An arginine on a strand of the target, a DUF7669 domain-containing protein from Bacillales, offers a positive charge at one side of an otherwise largely uncharged site. The rest of the site includes a helical face rich in serine and threonine, a few hydrophobic side chains and neighbouring loops. The binder is an 89-residue minibinder. All structures and changes in binding described here come from computation, and none has been measured.

Target sequence: MNTVTPKRKETCREEILNTAKSIVKEKQLNEFSIGEVLSYMKKNDTTFSSSTISTHISSRCCINSPNHHAVTYSDFERIRAGVYRLLNI

Starting binder sequence: NVDDAFDEFLKLFDNGADIEEAKKVLKKFLKENGINLDLILNKMAQVKKEDPDKADDAAYVIIDVLADEDEDIADAFVQYFYYDEDEKR

Here is the predicted structure of the unmutated complex.
């Protein structure tokens, strides 16, 4: 009986958040782009699609998204086109 | 004319588009004309150069609508639109 049921894997939001934190720490600057997150997550073999990741960053997890009805979390703020910051360092 | 029809979609973002109306317009465009990723990417690259905020707003709608049709095409759009623009060398 060596069957192991995975307990829980990270959600897309959680993986994005951890990625953004790593990027900000490496840059020593609280700014990141969707492209940087996509590259980082691809290098770490993410199972989430690029379209899912990008729409999480630009809408679901972005407090000032123009698509305010989709905003669910206050993880990020868009500070200029394509560039975001972490709200909770 | 397919080119002109896509330009009509993009004009919705000149004055702060209603996101749900923009989705309906793009869905109709795709139903009538099919998916031409090269056209969409070329148009969006130009918008990004001229008006980055407009490009960001339009890209969200494009990704969301394309993902409902074919996630692989949405992922291709995301890859080229965000990843290649400043980092292609």
């Amino acid at each position: 009986m060596n069957t192991v049921t995975p307990k829980r894997k990270e959600t897309c939001r959680e993986e994005i958040l951890n990625t953004a934190k790593s990027i900000v720490k490496e840059k020593q600057l609280n700014e990141f782009s969707i492209g940087e997150v996509l590259s980082y997550m691809k290098k770490n073999d993410t199972t989430f699609s690029s379209s899912t990741i990008s729409t999480h960053i630009s809408s679901r997890c972005c407090i000032n998204s123009p698509n305010h009805h989709a905003v669910t979390y206050s993880d990020f703020e868009r500070i200029r086109a394509g560039v975001y910051r972490l709200l909770n360092i | 004319n397919v080119d002109d029809a896509f330009d009509e979609f993009l004009k919705l973002f000149d004055n702060g588009a209603d996101i749900e109306e923009a989705k309906k317009v793009l869905k109709k465009f795709l139903k009538e004309n099919g998916i031409n990723l090269d056209l969409i990417l070329n148009k969006m690259a130009q918008v990004k150069k001229e008006d980055p905020d407009k490009a960001d707003d339009a890209a969200y709608v494009i990704i969301d609508v394309l993902a409902d049709e074919d996630e692989d095409i949405a992922d291709a759009f995301v890859q080229y639109f965000y990843y290649d623009e400043d980092e292609k060398r």

In the starting model, binder helix 4 places D56 and D57 against that arginine, target R78, with Y60 and I63 lying along the target's helical face. Binder helix 5 meets target S49, S50 and S51 through E71 and D75, and approaches target L38 and I34 through V78 and Y82. Each step makes substitutions in the working design, the best binder so far, and is compared with it.

Adding A67T/D75L to the binder should make binding much weaker. Binder D75, on helix 5, hydrogen-bonds to the backbone of target S50 and S51 and to the S51 side chain, whereas A67, on helix 4, only grazes S51. The variant cannot be placed reliably on the target. Leucine can form none of the aspartate's bonds, which is the likelier cause, although T67 may contribute.

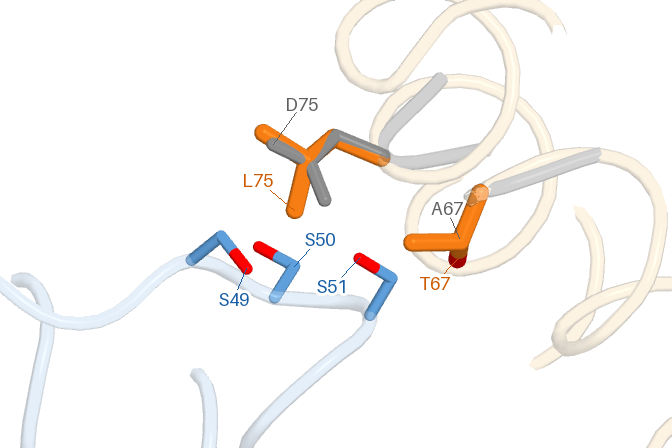
D75L and A67T near target S49, S50 and S51, with the variant laid onto the earlier design's pose, old side chains in gray, new ones in orange and target residues in blue. Throughout, dashed lines are the polar contacts of just the one model drawn; the text counts only contacts that most of the models share.

After D53L/R89N, the binder likely binds far more tightly, and this variant becomes the working design. On helix 4, D53 only brushes target A81, and L53 lightly touches both A81 and R78. Binder position 89, at the chain's end, has no lasting contact in either form. Leucine may suit the nonpolar A81 and favor the helix, but such faint contacts do not explain so large a gain.

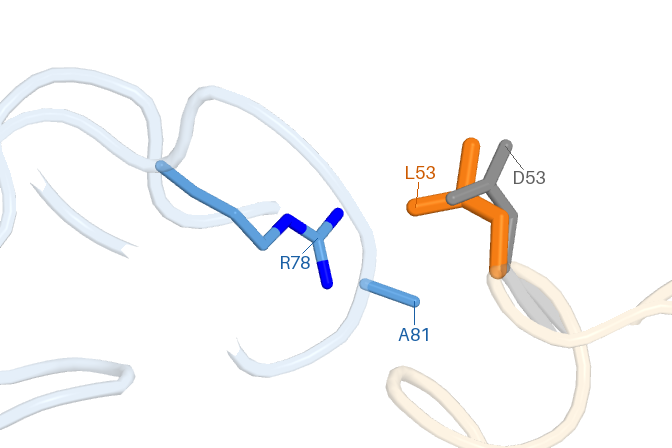
D53L beside target R78 and A81.

The E20D/D56T variant should bind the target much less tightly than the working design. Binder E20, on helix 2, makes no stable contact. D56, by contrast, forms a salt bridge with target R78, rests against A81 and hydrogen-bonds to the backbone of G82. No dependable complex emerges, plausibly because threonine cannot supply the charge that ties helix 4 to the arginine.

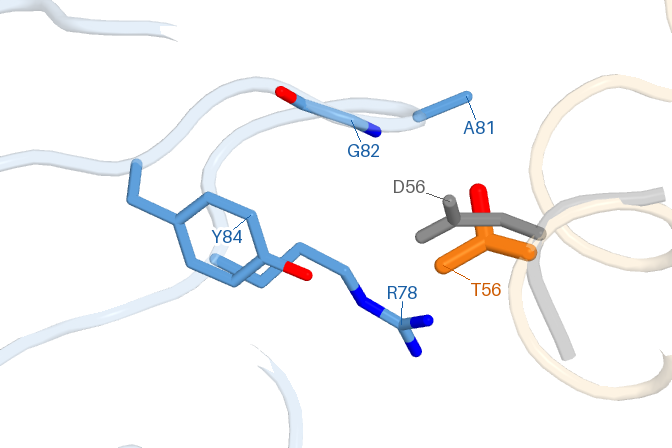
D56T with target R78, A81, G82 and Y84.

When V78H/Q79N is compared with the working design, its predicted binding is judged far worse. Binder V78 nestles among target L38, S50, S51 and S54, while its helix 5 neighbour Q79 just reaches S50. The variant's position on the target is uncertain. A larger, polar histidine probably fits poorly where valine sits, though the two substitutions cannot be separated.

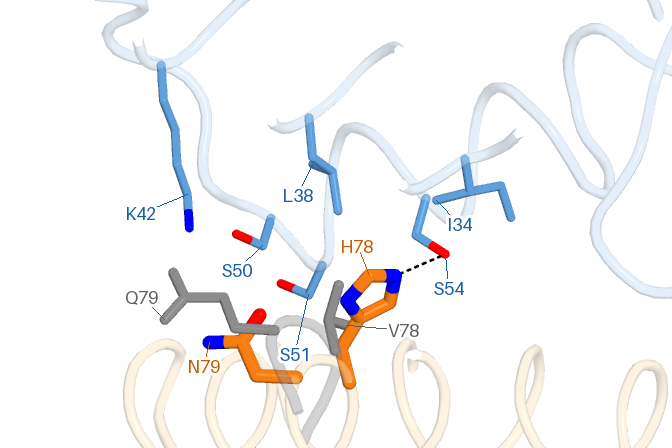
V78H and Q79N near target L38, S50, S51 and S54.

On the modelled evidence, I19V/A67R makes little difference to binding and is not kept. On binder helix 2, the shorter V19 retains contact with target N67 but gives up P66. Binder R67 extends to target S51 and T55, hydrogen-bonding to the latter, and binder Y83 gains a contact with target S39. These gains and losses may cancel, or may each matter little.

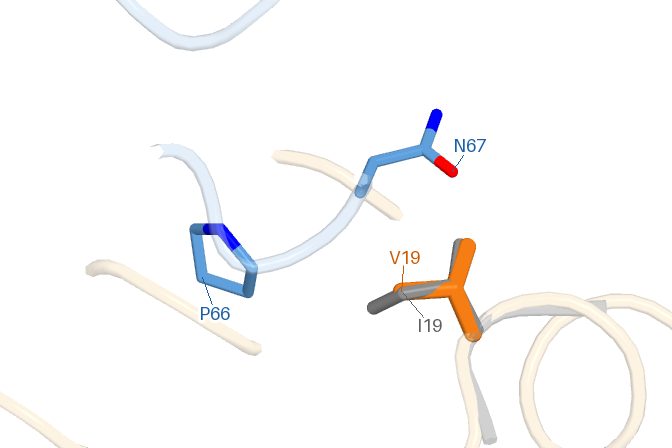
I19V beside target P66 and N67.

The L53Q/Q79S mutant should bind the target less avidly than the working design. Binder Q53 skims target R78 and A81 just as leucine does, and binder S79 no longer reaches target S50. The contacts change too little to identify a cause, but the result is consistent with a preference for a nonpolar residue at 53, a longer one at 79, or both.

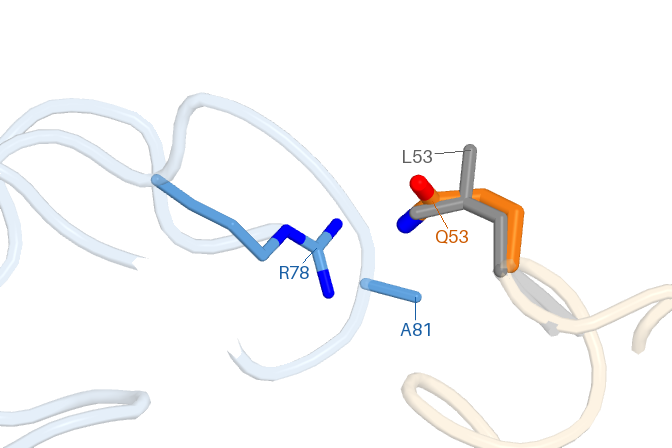
L53Q beside target R78 and A81.

Introducing L53S/Y82S should weaken binding greatly. Binder Y82, on helix 5, lies against target I34 and L38, the hydrophobic patch of the site, whereas L53 touches the target only lightly. The variant yields no credible binding arrangement. Serine is too small to cover the patch, which may be the main cost, but the leucine is lost as well.

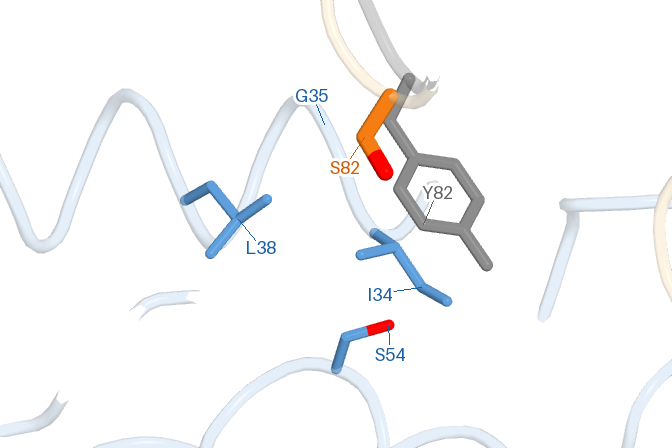
Y82S with target I34, G35, L38 and S54.

After D57Y/V78Y, the binder likely binds far more loosely. Binder D57 ordinarily joins D56 in pairing with target R78, and binder V78 sits close against the target's helices. No trustworthy model of the complex results. One tyrosine removes a complementary charge and the other may crowd the space around target S50, S51 and S54, so either could be responsible.

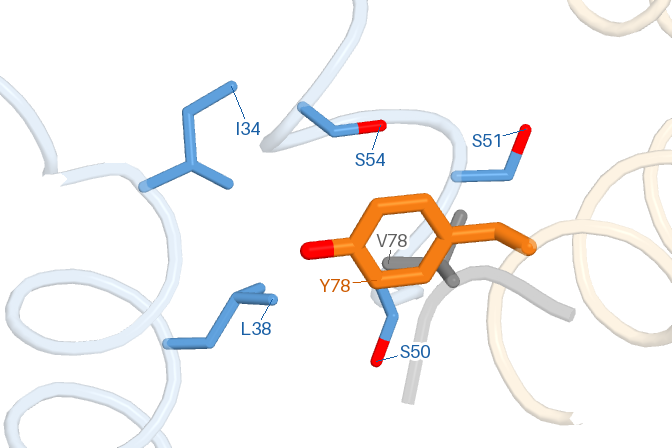
V78Y among target I34, L38, S50, S51 and S54.

The Y60P/A74R variant should hold the target much less tightly than the working design. Binder Y60 lies across target T55, S59 and N67 and hydrogen-bonds to N67, while A74, on helix 5, is in marginal contact with target S51. The variant finds no well-defined placement. Proline lacks the backbone hydrogen that a helix needs and may distort helix 4, and arginine may be too bulky at 74.

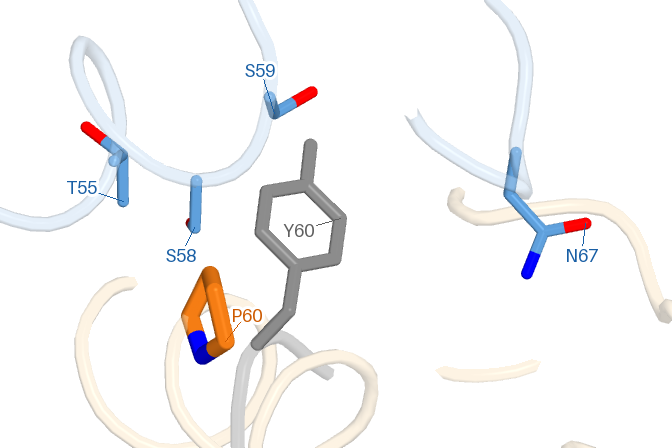
Y60P with target T55, S58, S59 and N67.

Set against the working design, D57Q/V78S is judged far worse in predicted binding. Glutamine at binder 57 cannot form a salt bridge with target R78, and serine at binder 78 offers little nonpolar surface to target L38. The complex again cannot be modelled with confidence. Since these smaller replacements fare as badly as the tyrosines, excess bulk cannot be the whole explanation at this pair of positions.

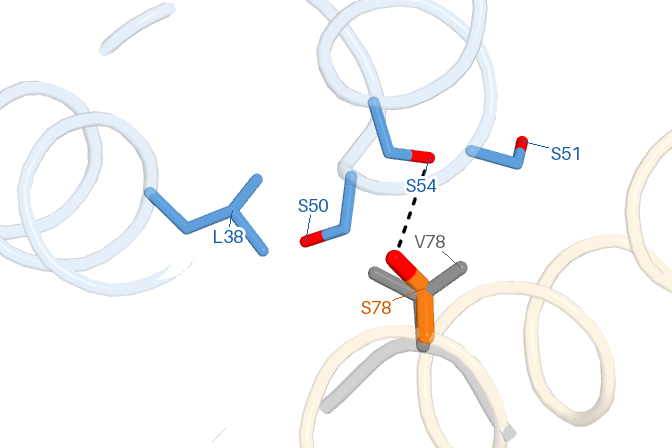
V78S among target L38, S50, S51 and S54.

By prediction, P52D/Y82V is a large loss for binding. Binder P52, on helix 4, only grazes target A81, so the more substantial contact at stake is that of Y82 with target I34 and L38. The variant's orientation on the target remains unresolved. Valine is hydrophobic but may lack the necessary reach, and replacing the proline could also alter helix 4.

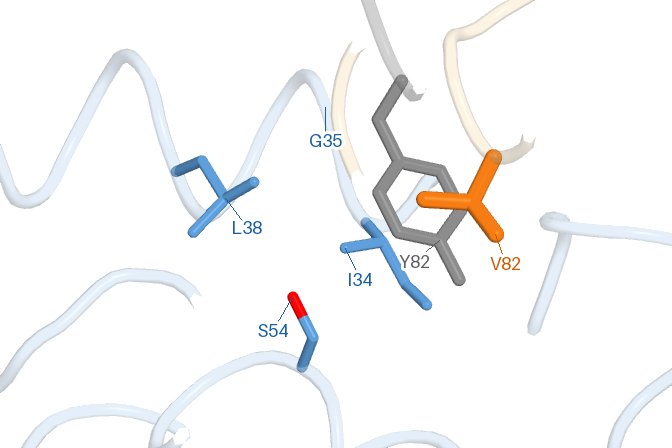
Y82V with target I34, G35, L38 and S54.

The D75E/V78L mutant should bind much less avidly than the working design. Binder E75 forms a salt bridge with target K42 and a hydrogen bond to S50, but loses the aspartate's bonds to S51, which binder E71 now hydrogen-bonds instead. Binder L78 keeps target S50 and S51 but loses L38 and S54, and binder Y82 also leaves L38. Each substitution adds only one carbon, which suggests that helix 5 depends on a close fit that a new salt bridge cannot replace.

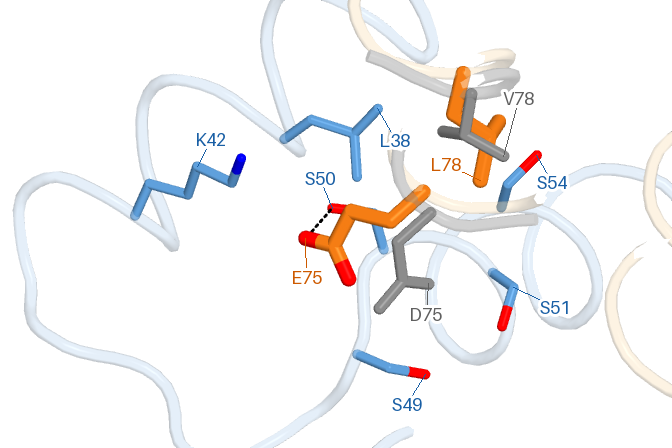
V78L and D75E near target L38, K42, S50, S51 and S54.

Adding Y60H/Y82N should make binding much weaker. Binder H60 touches target S58 in place of T55, S59 and N67, and the hydrogen bond to N67 disappears. Binder N82 retains target I34 but not L38. Both tyrosines give way to smaller, more polar residues, so reduced nonpolar coverage at either position is a reasonable explanation.

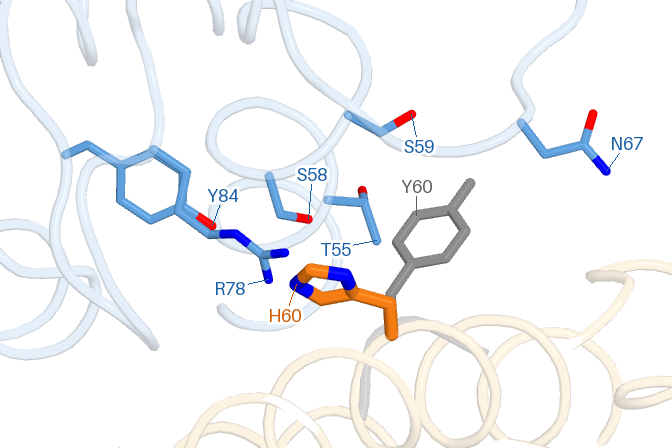
Y60H near target T55, S58, S59 and N67.

After E71N/Y82L, the binder likely binds far more loosely. On helix 5, N71 loses the glutamate's hydrogen bond to target S49 and merely brushes S51. Binder L82 makes only glancing contact with target I34, G35 and S54. Hydrophobicity alone may therefore be insufficient at 82, although the lost hydrogen bond could account for some or all of the decline.

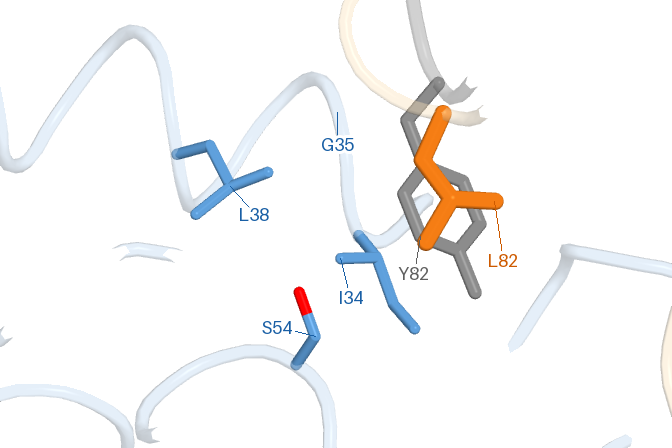
Y82L with target I34, G35, L38 and S54.

The I63T/Q79E variant should bind the target more tightly than the working design, and it takes over that role. On helix 4, T63 preserves the isoleucine's contacts with target S51 and T55, presenting a hydroxyl to a polar surface. Binder E79 turns a faint contact with target S50 into close packing and a hydrogen bond. Binder L53 also settles against target A81, and D57 against P66. The new bond is a plausible source of the gain, but neither substitution is tested alone.

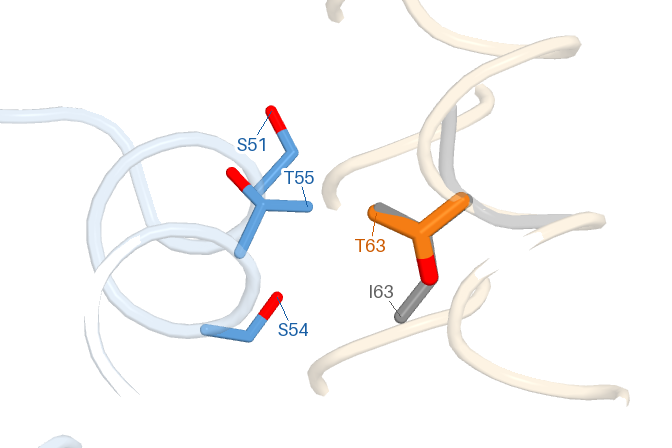
I63T beside target S51, S54 and T55.

In comparison with this working design, the predicted binding of Y60I/Y83T is judged better, and both substitutions are carried forward. Binder Y60 touches target T55, S59 and N67, hydrogen-bonding to the last two. I60 instead rests on target S58, P66 and N67, and binder D64 now supplies a hydrogen bond to N67. Position 83, in a binder loop, has no persistent contact before or after, and binder Y82 loses target L38. The tyrosine at 60 thus appears replaceable, perhaps because isoleucine, unlike histidine, offers nonpolar surface to P66 and, unlike proline, preserves the helix.

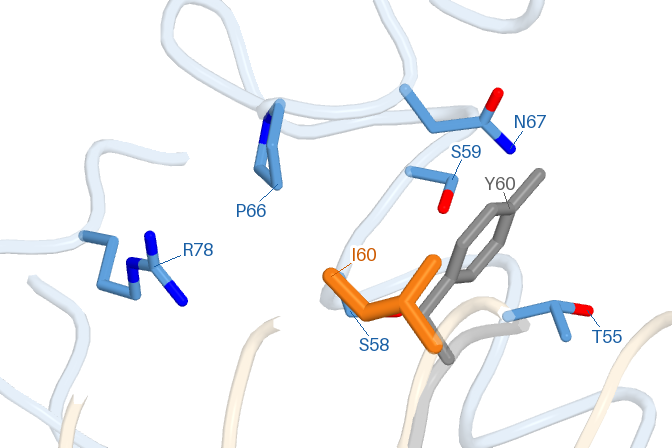
Y60I near target T55, S58, S59, P66 and N67.

As far as the models indicate, I19F/A67M leaves binding about the same, so the working design stands. Binder F19 covers target P66 and N67 as isoleucine does. Binder M67 reaches target S51 and T55, where alanine now makes no regular contact. As with I19V/A67R, extending position 67 adds contact without evident benefit, suggesting that both binder positions are peripheral.

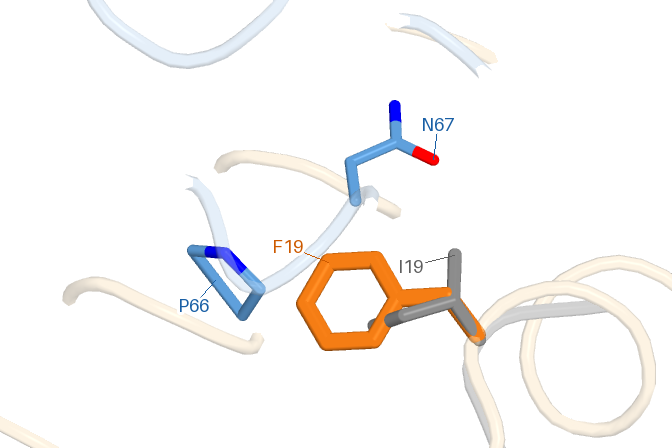
I19F beside target P66 and N67.

The D57E/E79R mutant should bind the target less avidly than the working design. Binder E57 maintains the salt bridge with target R78 but loses contact with P66. Binder R79 gives up the glutamate's hydrogen bond and scarcely reaches target S50. Either loss could explain the decline, and keeping the charge at 57 does not prevent it.

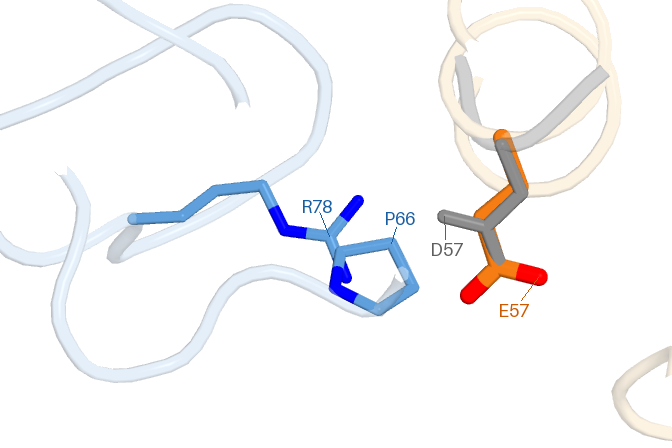
D57E beside target P66 and R78.

The best design overall combines D53L/R89N, I63T/Q79E and Y60I/Y83T. Its interface is modelled with confidence, and it is predicted to bind far better than the starting binder.

Final binder sequence: NVDDAFDEFLKLFDNGADIEEAKKVLKKFLKENGINLDLILNKMAQVKKEDPLKADDAAIVITDVLADEDEDIADAFVEYFYTDEDEKN

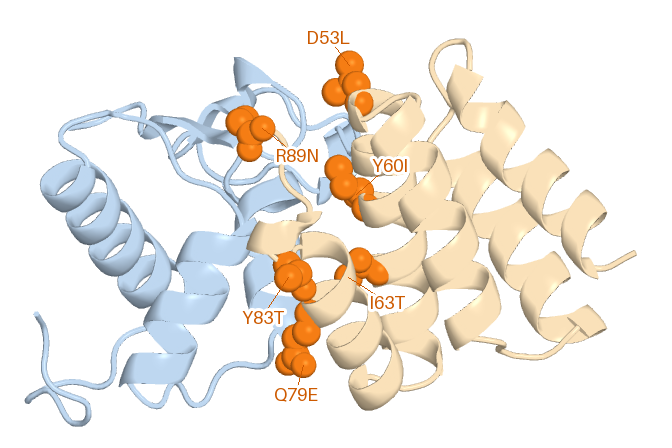
The final complex, with the target in pale blue, the binder in pale orange and the side chains that differ from the start as orange spheres.

Because all substitutions come in pairs, preferences at single positions remain inferences. On binder helix 4, the predictions favor aspartates at 56 and 57 facing target R78, leucine at 53 against target A81, and isoleucine at 60 against target P66 and N67, with D64 hydrogen-bonding nearby. Threonine at binder 63 suits target S51 and T55. On helix 5, they favor carboxylates of particular lengths, E71, D75 and E79, bonded to target S49, S51 and S50 respectively. Binder 78 appears to need the compact, nonpolar valine, and binder 82 a large side chain such as tyrosine over target I34.

The predictions disfavor removing the acids that face the arginine, lengthening D75 or making it nonpolar, shortening E71, placing proline or histidine at binder 60, exchanging V78 for a larger or more polar residue, and shrinking Y82. Binder positions 19 and 67 seem more tolerant, but added bulk there brings no predicted gain.